Designing an antibody Fv against a HicB-like antitoxin

The target is a bacterial HicB-like antitoxin of toxin-antitoxin system domain-containing protein.

Target sequence: MSLQDYTTVIRPDDNGTYVAYIPAITGCHAWGQTPDEARAELINVFAMIQEEYAEKGLPMPHDVELVIANAS

Starting Fv, numbered sequentially along VH and along VL: VH: QVQLQESGPGLVAPSQSLSITCTVSGFPLTDYEINWVRQPPGKGLEWLGMIWNDVNLGYNSALKSRLSISKDNSKSQVFLKMNSLHTDDTARYYCARDFHPSFGYWGQGTTLTVSS VL: DIVLTQSPASLSASVGETVTITCRASGNVRKYLAWYQQKQGKSPQLLVYYASKLEDGVPSRFSGSGSGTQYSLKINSLQPDDFGSYYCQHSSGLQVTFGGGTKLEIK

Predicted structure:
């Protein structure tokens, strides 16, 4: 699985920075002073998580639709 | 302002179950991960698990068989349940907010004593 | 899983001294390492994240550094308020790990 196989989300945070994350992957979130910086840092976090899954012999999770169940 | 507050039973007998509630305010619970951390008296910090949504839910592998974390977004509450308590589970239990920066906001903690 | 080993386990120092606390990871943590201060009877407080970024409101006499498997927290010119316990922390995608802690005591 590569980064492009996943939905990514970027949003403003409550401290004037930006958070980027992949809803399908536990712990896959990053931040930056700009959206571009947050996205760049997410690439680094994703790479670290890929290595962790590979070391443990685990398949990367499949992408998921972000569920809006708390709004419905 | 961001706040987290833990509440729990205080004293529980061995072999019973623990239920601790983390009540949050100042942010939407749907936007952040909540982590549980405990600290036995005079000892270090031990991560227990985390929740954000159905996909982002994780547990300390050594404790996984006894732990359950859930939440109610509408009440801004996160729940920690631990079964089959031992005296070694005596600790101060914290909830903390993750995303950015790291664990930047912590509750004051609630003490659990497991004693017969 | 990543194991974090802090050293020393305890340290005595005087006000005005400079101290360094170390955190060694069992594998490359890619600077995803944070430092927390905990005063007796209080919750931990974030000092440093991403190895070297200071949390807002943390005095500049605190600094973090390191890469790969070796990280340090340096406290210049110790103040009375700096005595307490210090923990390093790494978050992976599957686990969160804390170091064993370093107790910083007044000499």
């Amino acid at each position: 699985m590569s980064l492009q196989d996943y939905t990514t989300v970027i949003r403003p945070d409550d401290n004037g920075t930006y958070v980027a994350y992949i809803p399908a992957i536990t712990g896959c979130h990053a931040w930056g002073q700009t959206p571009d910086e947050a996205r760049a840092e997410l690439i680094n976090v994703f790479a670290m998580i890929q290595e962790e899954y590979a070391e443990k012999g685990l398949p990367m999770p499949h992408d998921v639709e972000l569920v809006i169940a708390n709004a419905s | 302002q961001v706040q987290l507050q833990e509440s729990g039973p205080g004293l529980v007998a061995p072999s019973q179950s623990l239920s601790i509630t983390c009540t949050v305010s100042g942010f939407p619970l749907t936007d952040y991960e909540i982590n549980w951390v405990r600290q036995p008296p005079g000892k270090g910090l031990e991560w227990l698990g985390m929740i954000w949504n159905d996909v982002n839910l994780g547990y300390n592998s050594a404790l996984k068989s006894r732990l359950s974390i859930s939440k109610d977004n509408s009440k801004s509450q996160v729940f920690l349940k631990m079964n089959s308590l031992h005296t070694d589970d005596t600790a101060r239990y914290y909830c903390a907010r993750d995303f950015h920066p790291s664990f930047g906001y912590w509750g004051q903690g609630t003490t659990l004593t497991v004693s017969s | 899983d990543i194991v974090l080993t802090q050293s020393p386990a305890s340290l005595s120092a005087s006000v005005g001294e400079t101290v360094t606390i170390t955190c060694r990871a069992s594998g490359n943590v890619r600077k995803y390492l944070a430092w927390y201060q905990q005063k007796q009877g209080k919750s931990p407080q974030l000092l440093v994240y991403y190895a070297s970024k200071l949390e807002d409101g943390v005095p500049s006499r605190f600094s973090g550094s390191g890469s790969g498997t070796q990280y340090s927290l340096k406290i210049n010119s110790l103040q009375p308020d700096d005595f307490g316990s210090y923990y390093c922390q790494h978050s992976s995608g599957l686990q969160v790990t804390f170091g064993g802690g370093t107790k910083l005591e007044i000499k």

Every structure and outcome here comes from computer prediction, and none has been checked by experiment.

1. The first design combines VH Tyr32His, VH Asn56Ser and VL Tyr32Ser, and computed binding goes down sharply. VH Tyr32, in CDR-H1, hydrogen-bonds to target Asp13 and Asp14, which histidine only grazes. In CDR-H2, serine loses asparagine's hydrogen bonds to the target backbone at Pro23, Thr26 and Gly27. In CDR-L1, serine keeps contact with target Met48 but gives up Glu41 and Val45. Each replacement is shorter, so lost reach is a likely cause. The starting sequence remains the working design.

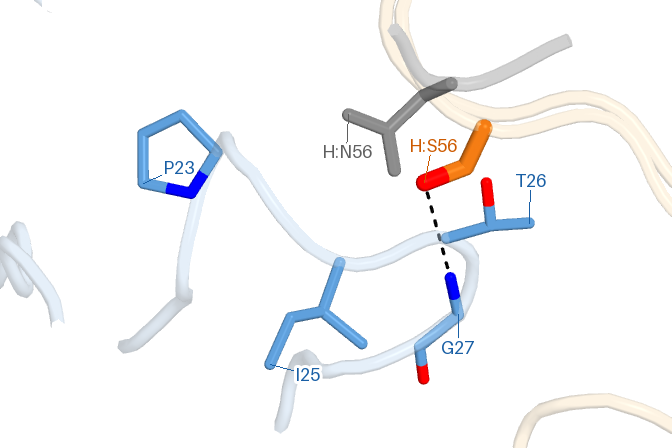
VH Asn56Ser near target Pro23, Thr26 and Gly27, with the old side chain gray, the new one orange and target residues blue. Each close-up shows one of several predicted models, with close polar atoms joined by dashes; the text counts only contacts that most of the models share.

2. With VH Glu33Arg and VL Arg30Lys, the Fv is predicted to bind much more weakly. VH position 33 trades a hydrogen bond to target His29 for one to Thr26. VL Arg30, in CDR-L1, lies against target Ala47 and Met48 and forms a salt bridge with Glu51, whereas lysine hardly meets them. Positive charge alone apparently does not reproduce the contacts of arginine's longer side chain. Both changes are dropped.

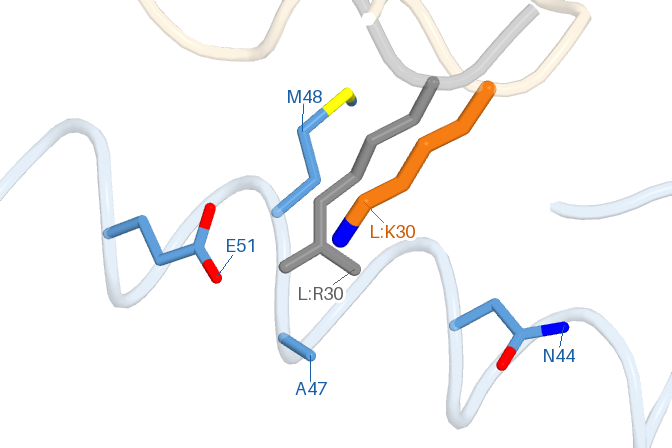
VL Arg30Lys with target Ala47, Met48 and Glu51.

3. VH Asp98Asn leaves computed binding about the same. This CDR-H3 residue only brushes target His29, whether acid or amide, so its charge seems to matter little here. The working design keeps aspartate.

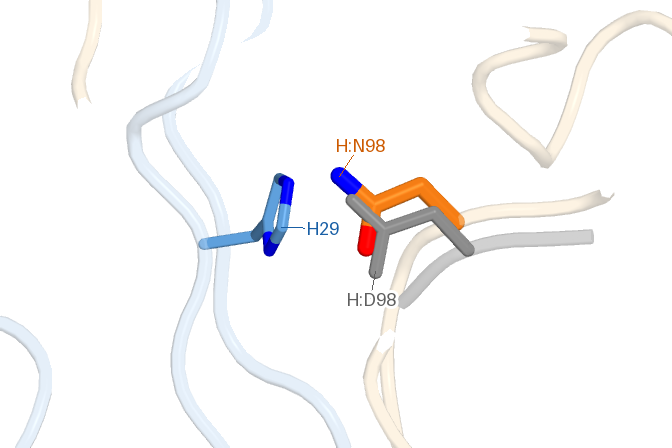
VH Asp98Asn beside target His29.

4. The set VH Tyr32Asn, VL Tyr32Met and VL Gly93Asn is computed to be strongly unfavorable. VH Asn32 has no stable partner, and VL Met32 retains target Met48 but cannot supply tyrosine's hydrogen bond to Glu41. In CDR-L3, the backbone hydrogen bond from VL Gly93 to target Glu52 gives way to contact with Gly27. The Fv also shifts on the target, plausibly because several anchors go at once. Nothing is kept.

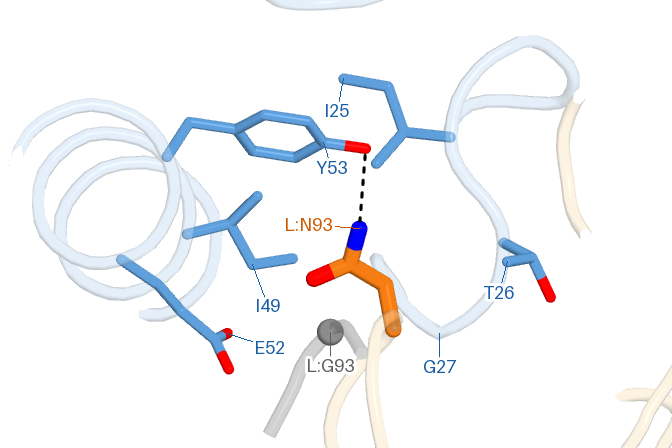
VL Gly93Asn among target Gly27, Ile49, Glu52 and Tyr53.

5. Computed binding goes down with VH His100Phe. The CDR-H3 histidine hydrogen-bonds to target Asn15 and rests against Trp31. Phenylalanine, whose ring cannot make that bond, instead settles against target His29, Val45 and Met48, with a backbone hydrogen bond to His29. Its neighbor VH Phe99 loses target Tyr21. The new hydrophobic contacts apparently fail to repay the rearrangement, and histidine stays.

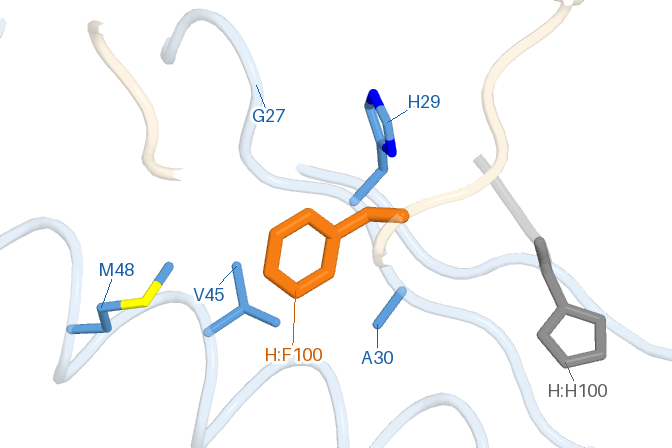
VH His100Phe near target His29, Val45 and Met48, with the old binder laid onto the new pose.

6. VL Ser91Lys is predicted to bind more tightly. Serine at this CDR-L3 position makes only a glancing contact with target Met48, while lysine reaches His29 and hydrogen-bonds to it. The benefit probably comes from adding a polar contact where there is little to lose. Lys91 enters the working design.

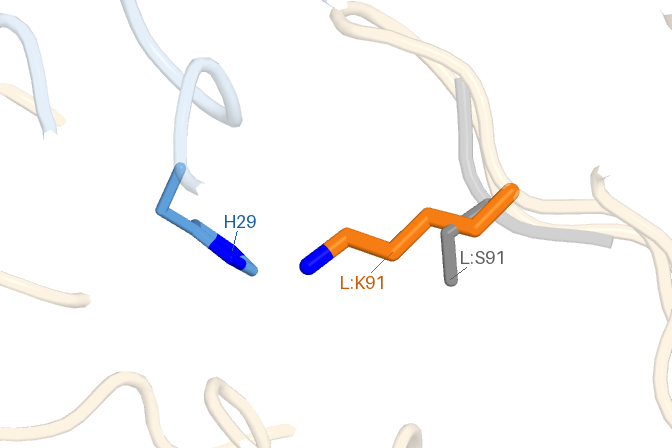
VL Ser91Lys and target His29.

7. Next come VH Phe27Ile, Tyr32Phe and Asn56Asp, and computed binding falls steeply. VH position 27 has little contact in either form. VH Phe32 still touches target Asp13 but lacks the hydroxyl that bonds to Asp13 and Asp14. VH Asp56 loses the bonds to the target backbone at Pro23 and Thr26, as expected if they need asparagine's amide as donor. The Fv moves, and new contacts, including a salt bridge from VH Asp31 to target Arg11, do not compensate. The set is discarded.

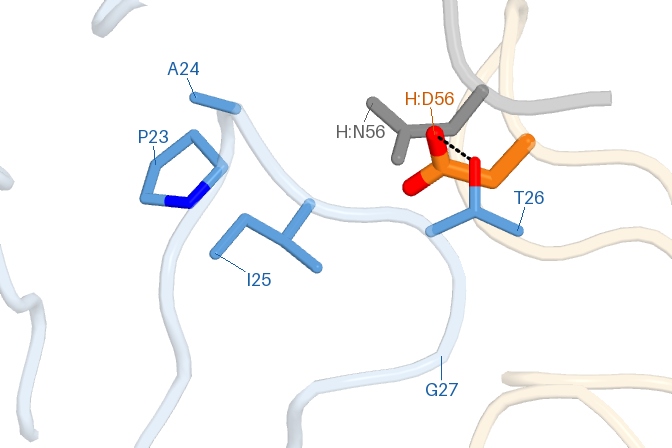
VH Asn56Asp beside the target segment from Pro23 to Gly27.

8. Pairing VH Asp98Arg with VL Leu94Arg is computed to be highly unfavorable. VH position 98 exchanges a hydrogen bond to target His29, present in the working design, for contact with Trp31. VL Leu94, in CDR-L3, nestles against target Glu52, Tyr53 and Lys56, and its backbone bonds to Glu52. Arginine there forms a salt bridge with Glu52 and hydrogen bonds to Tyr53 and the Thr26 backbone. However, the Fv shifts and CDR-H2 loses contacts with target Pro23 and Thr26, which may outweigh the gains. Neither change is kept.

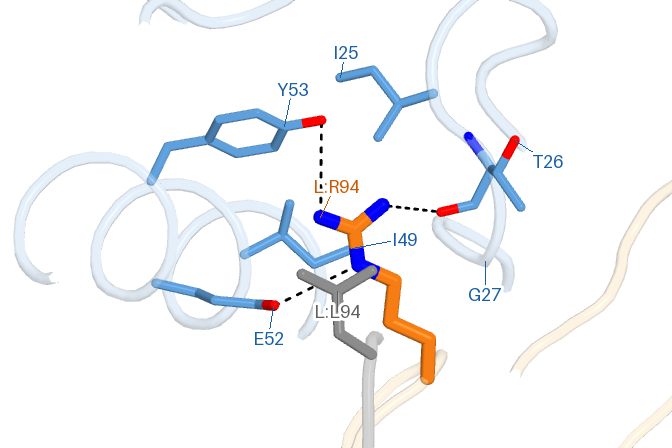
VL Leu94Arg near target Thr26, Glu52 and Tyr53, with the old binder laid onto the new pose.

9. A design carrying VL Arg30His, Gly93Tyr and Gln95Asn is predicted to bind far more weakly. VL His30 keeps target Met48 but loses the Glu51 salt bridge. VL Tyr93 gains contacts with target Thr26, Ile49 and Tyr53, yet the backbones of VL positions 93 and 94 both let go of Glu52. VL position 95 contributes little either way. Glycine may permit a loop shape that a bulky residue disturbs. The working design is unchanged.

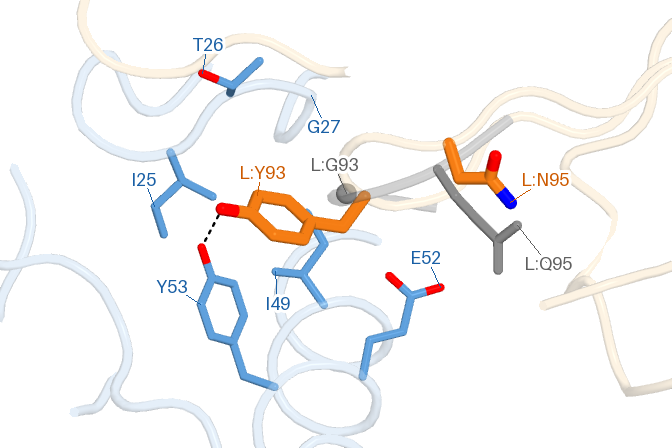
VL Gly93Tyr and Gln95Asn with target Thr26, Ile49, Glu52 and Tyr53.

10. VH Trp52Leu, VL Val29Ile and VL Gly93Arg together lower computed binding. In CDR-H2, tryptophan covers target Tyr21 and Pro23, while the smaller leucine reaches only Tyr21. VL position 29 skims target Met48 before and after. VL Arg93 loses the backbone bond to target Glu52 and, despite its charge, forms no salt bridge in exchange. Either loss could explain the result, and none of the changes is retained.

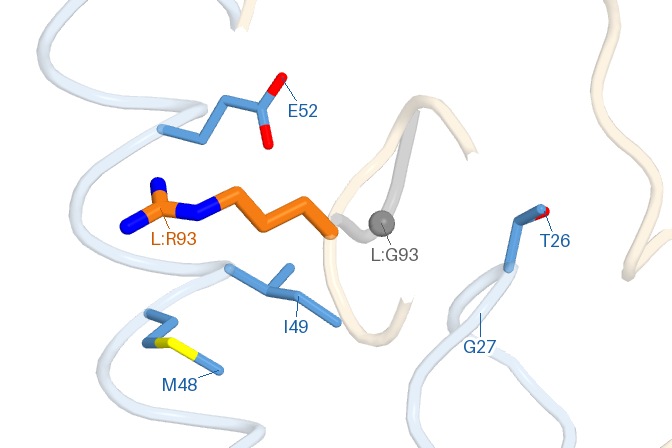
VL Gly93Arg near target Met48, Ile49 and Glu52.

11. For VH Asn53Asp with VH His100Phe, computed binding goes down a long way. VH position 53, in CDR-H2, loses only faint contacts with target Pro23 and Leu66. VH Phe100 again moves to target His29 and Val45, leaving Asn15, Thr17 and Trp31, while VH Phe99 loses Tyr21 and His29. This resembles design 5, though the aspartate's share of the drop cannot be separated. Both changes are set aside.

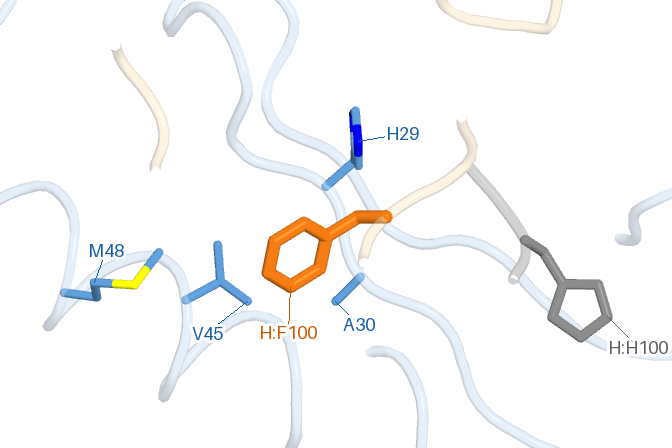
VH His100Phe near target His29 and Val45, with the old binder laid onto the new pose.

12. The single change VL Leu94Ile is computed to be unfavorable. Isoleucine still touches target Glu52 but loses Tyr53, Lys56 and the backbone hydrogen bond to Glu52. The two side chains are equal in size and similarly hydrophobic, so shape is the likely issue: isoleucine branches closer to the backbone. Leucine stays.

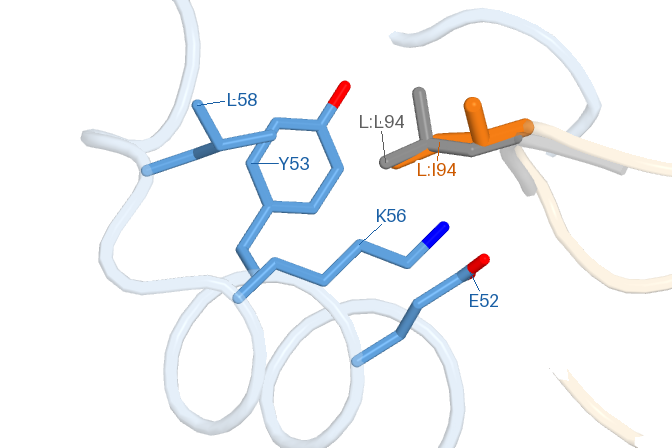
VL Leu94Ile with target Glu52, Tyr53 and Lys56.

13. With VH Trp52Ile and VH Phe99Lys, the design is predicted to bind much more weakly. VH Ile52 makes no lasting contact. VH Phe99, in CDR-H3, lies across target Val19, Tyr21 and His29, whereas lysine turns to Asn15. VH Arg97 gains a salt bridge to target Asp13, but VH Tyr32 loses its bonds to Asp13 and Asp14. Removing both aromatic rings probably leaves this largely nonpolar patch poorly covered. The pair is not adopted.

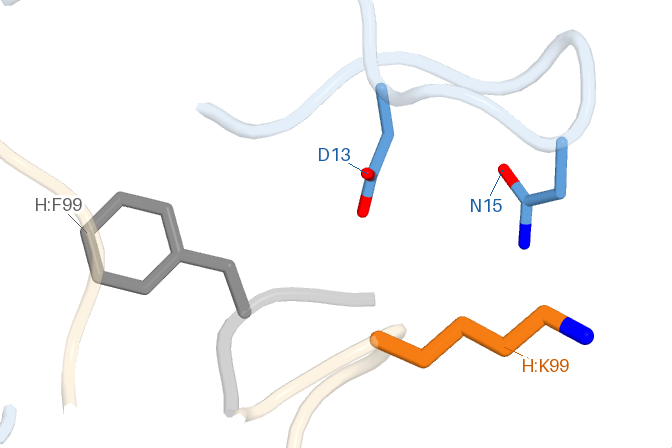
VH Phe99Lys near target Asp13 and Asn15, with the old binder laid onto the new pose.

14. Computed binding goes down for VH Tyr32Arg with VH Glu33Asn. VH Arg32 forms salt bridges with target Asp13 and Asp14 but also sits close to Arg11, whose like charge may offset them. VH position 33 has only marginal contact either way, and CDR-H2 loses its touch on target Pro23 and its bond to the Thr26 backbone. The working design keeps both original residues.

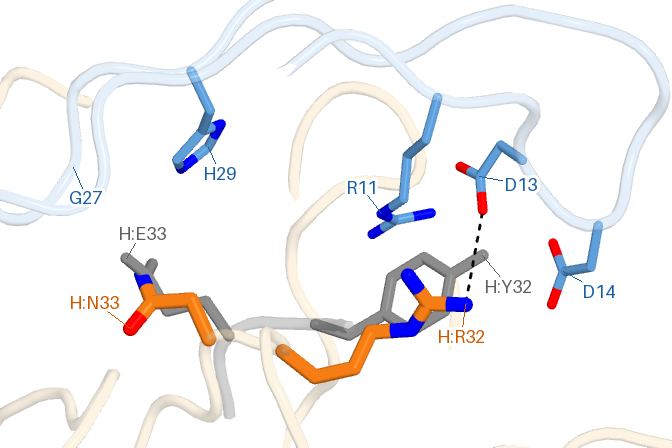
VH Tyr32Arg and Glu33Asn with target Arg11, Asp13, Asp14 and His29.

15. VH His100Phe joined with VH Pro101Arg is computed to be favorable. Proline at this CDR-H3 position scarcely meets target Trp31, but arginine hydrogen-bonds to the backbone of Gly27 and His29 and lies against Val45. VH Phe100 gives up histidine's bond to target Asn15 yet now stays on Trp31, although VH Phe99 again loses Tyr21 and His29. Arginine may fill the site that draws phenylalanine away in designs 5 and 11. It is not tested alone, so the credit belongs to the pair, and both join the working design.

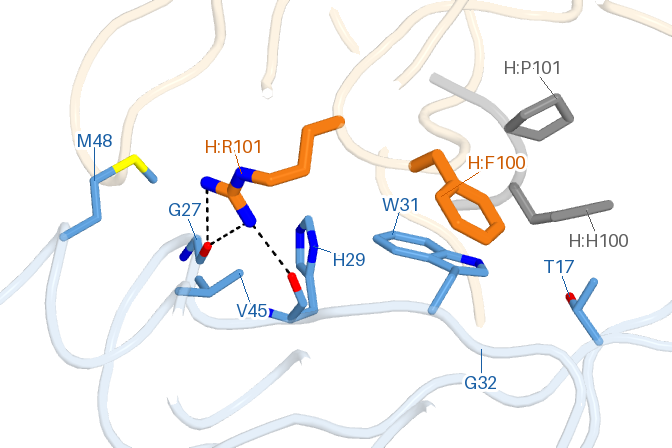
VH His100Phe and Pro101Arg with target Gly27, His29, Trp31 and Val45, with the old binder laid onto the new pose.

16. Computed binding goes up with VH Asp98Asn, VL Lys53Asn and VL Glu55Ala. VH position 98 stays at the fringe of target Trp31, and neither CDR-L2 position has a stable target contact before or after. Nearby, VH Phe100 adds target Asn15 and Thr17 and VH Arg101 adds Trp31, while VH Trp52 loses Tyr21 and VL Tyr50 loses a bond to Glu41. The changed residues' own contacts do not explain the gain, which may be an indirect effect on CDR-H3. All three are carried forward.

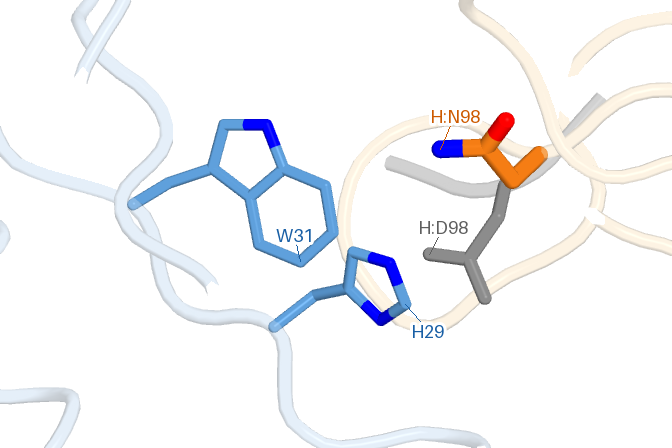
VH Asp98Asn near target His29 and Trp31.

17. VH Asn56Ile with VL Arg30Tyr is predicted to bind far more weakly. VH Ile56 keeps contact with target Thr26 but cannot donate the hydrogen bond to the Pro23 backbone. VL Tyr30 retains target Met48, but it loses the bond to Asn44 and replaces the Glu51 salt bridge with a neutral hydrogen bond. CDR-H1 also loses bonds to target Arg11 and Asp13, and VH Arg97 its salt bridge to Asp14. These polar losses probably underlie the drop, and both changes are dropped.

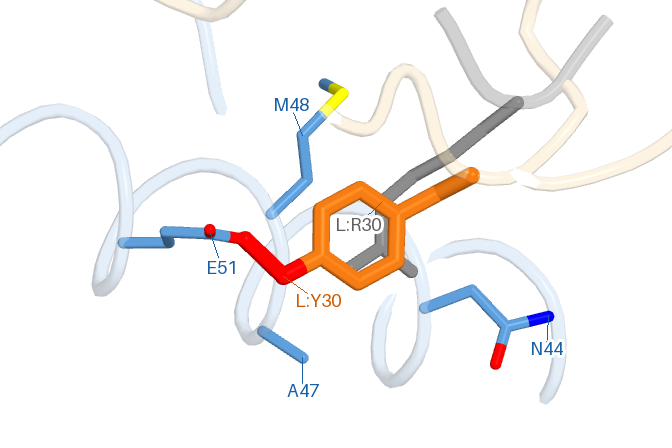
VL Arg30Tyr with target Asn44, Met48 and Glu51.

The best Fv overall is design 16, which carries VH Asp98Asn, His100Phe and Pro101Arg and VL Lys53Asn, Glu55Ala and Ser91Lys. It is predicted to bind far more tightly than the starting Fv, and its interface is modelled with confidence.

Final sequence: VH: QVQLQESGPGLVAPSQSLSITCTVSGFPLTDYEINWVRQPPGKGLEWLGMIWNDVNLGYNSALKSRLSISKDNSKSQVFLKMNSLHTDDTARYYCARNFFRSFGYWGQGTTLTVSS VL: DIVLTQSPASLSASVGETVTITCRASGNVRKYLAWYQQKQGKSPQLLVYYASNLADGVPSRFSGSGSGTQYSLKINSLQPDDFGSYYCQHKSGLQVTFGGGTKLEIK

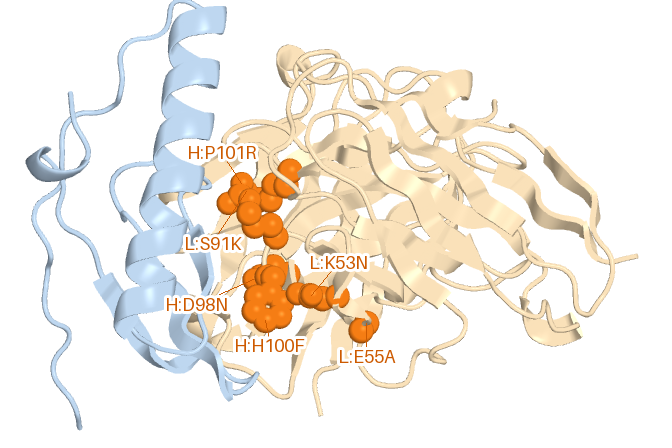
The whole final complex, with the target pale blue, the binder pale orange and side chains that differ from the start as orange spheres.

The predictions favor a binder that holds both sides of this site with well-placed hydrogen bonds. At target Arg11, Asp13 and Asp14, they favor the backbone of VH Asp31, a hydroxyl-bearing ring at VH Tyr32 and a positive charge at VH Arg97. The target loop from Pro23 to Gly27 suits the amide of VH Asn56. Around target His29 and Trp31, they favor aromatic residues at VH 52 and 99, the VH Phe100 and Arg101 pair, and the long donor side chain of VL Lys91.

Along the target helix, the preferred partners are VL Tyr32 for Glu41, Val45 and Met48, and VL Arg30 for Asn44, Met48 and Glu51. Target Glu52 takes hydrogen bonds from VL Ser92 and the backbones of VL Gly93 and Leu94, with leucine's shape fitting against Tyr53 and Lys56.

The predictions argue against shortening these anchors or removing their hydrogen-bond donors, adding bulk at VL 93, placing isoleucine at VL 94, and using VH Phe100 without Arg101. Most of these preferences come from combined changes, so they are less certain for any one position. Added positive charge is not favored everywhere, even near acidic target residues: it appears most useful where a long side chain replaces a residue with little contact and finds a hydrogen-bond partner, as at VL 91 and VH 101.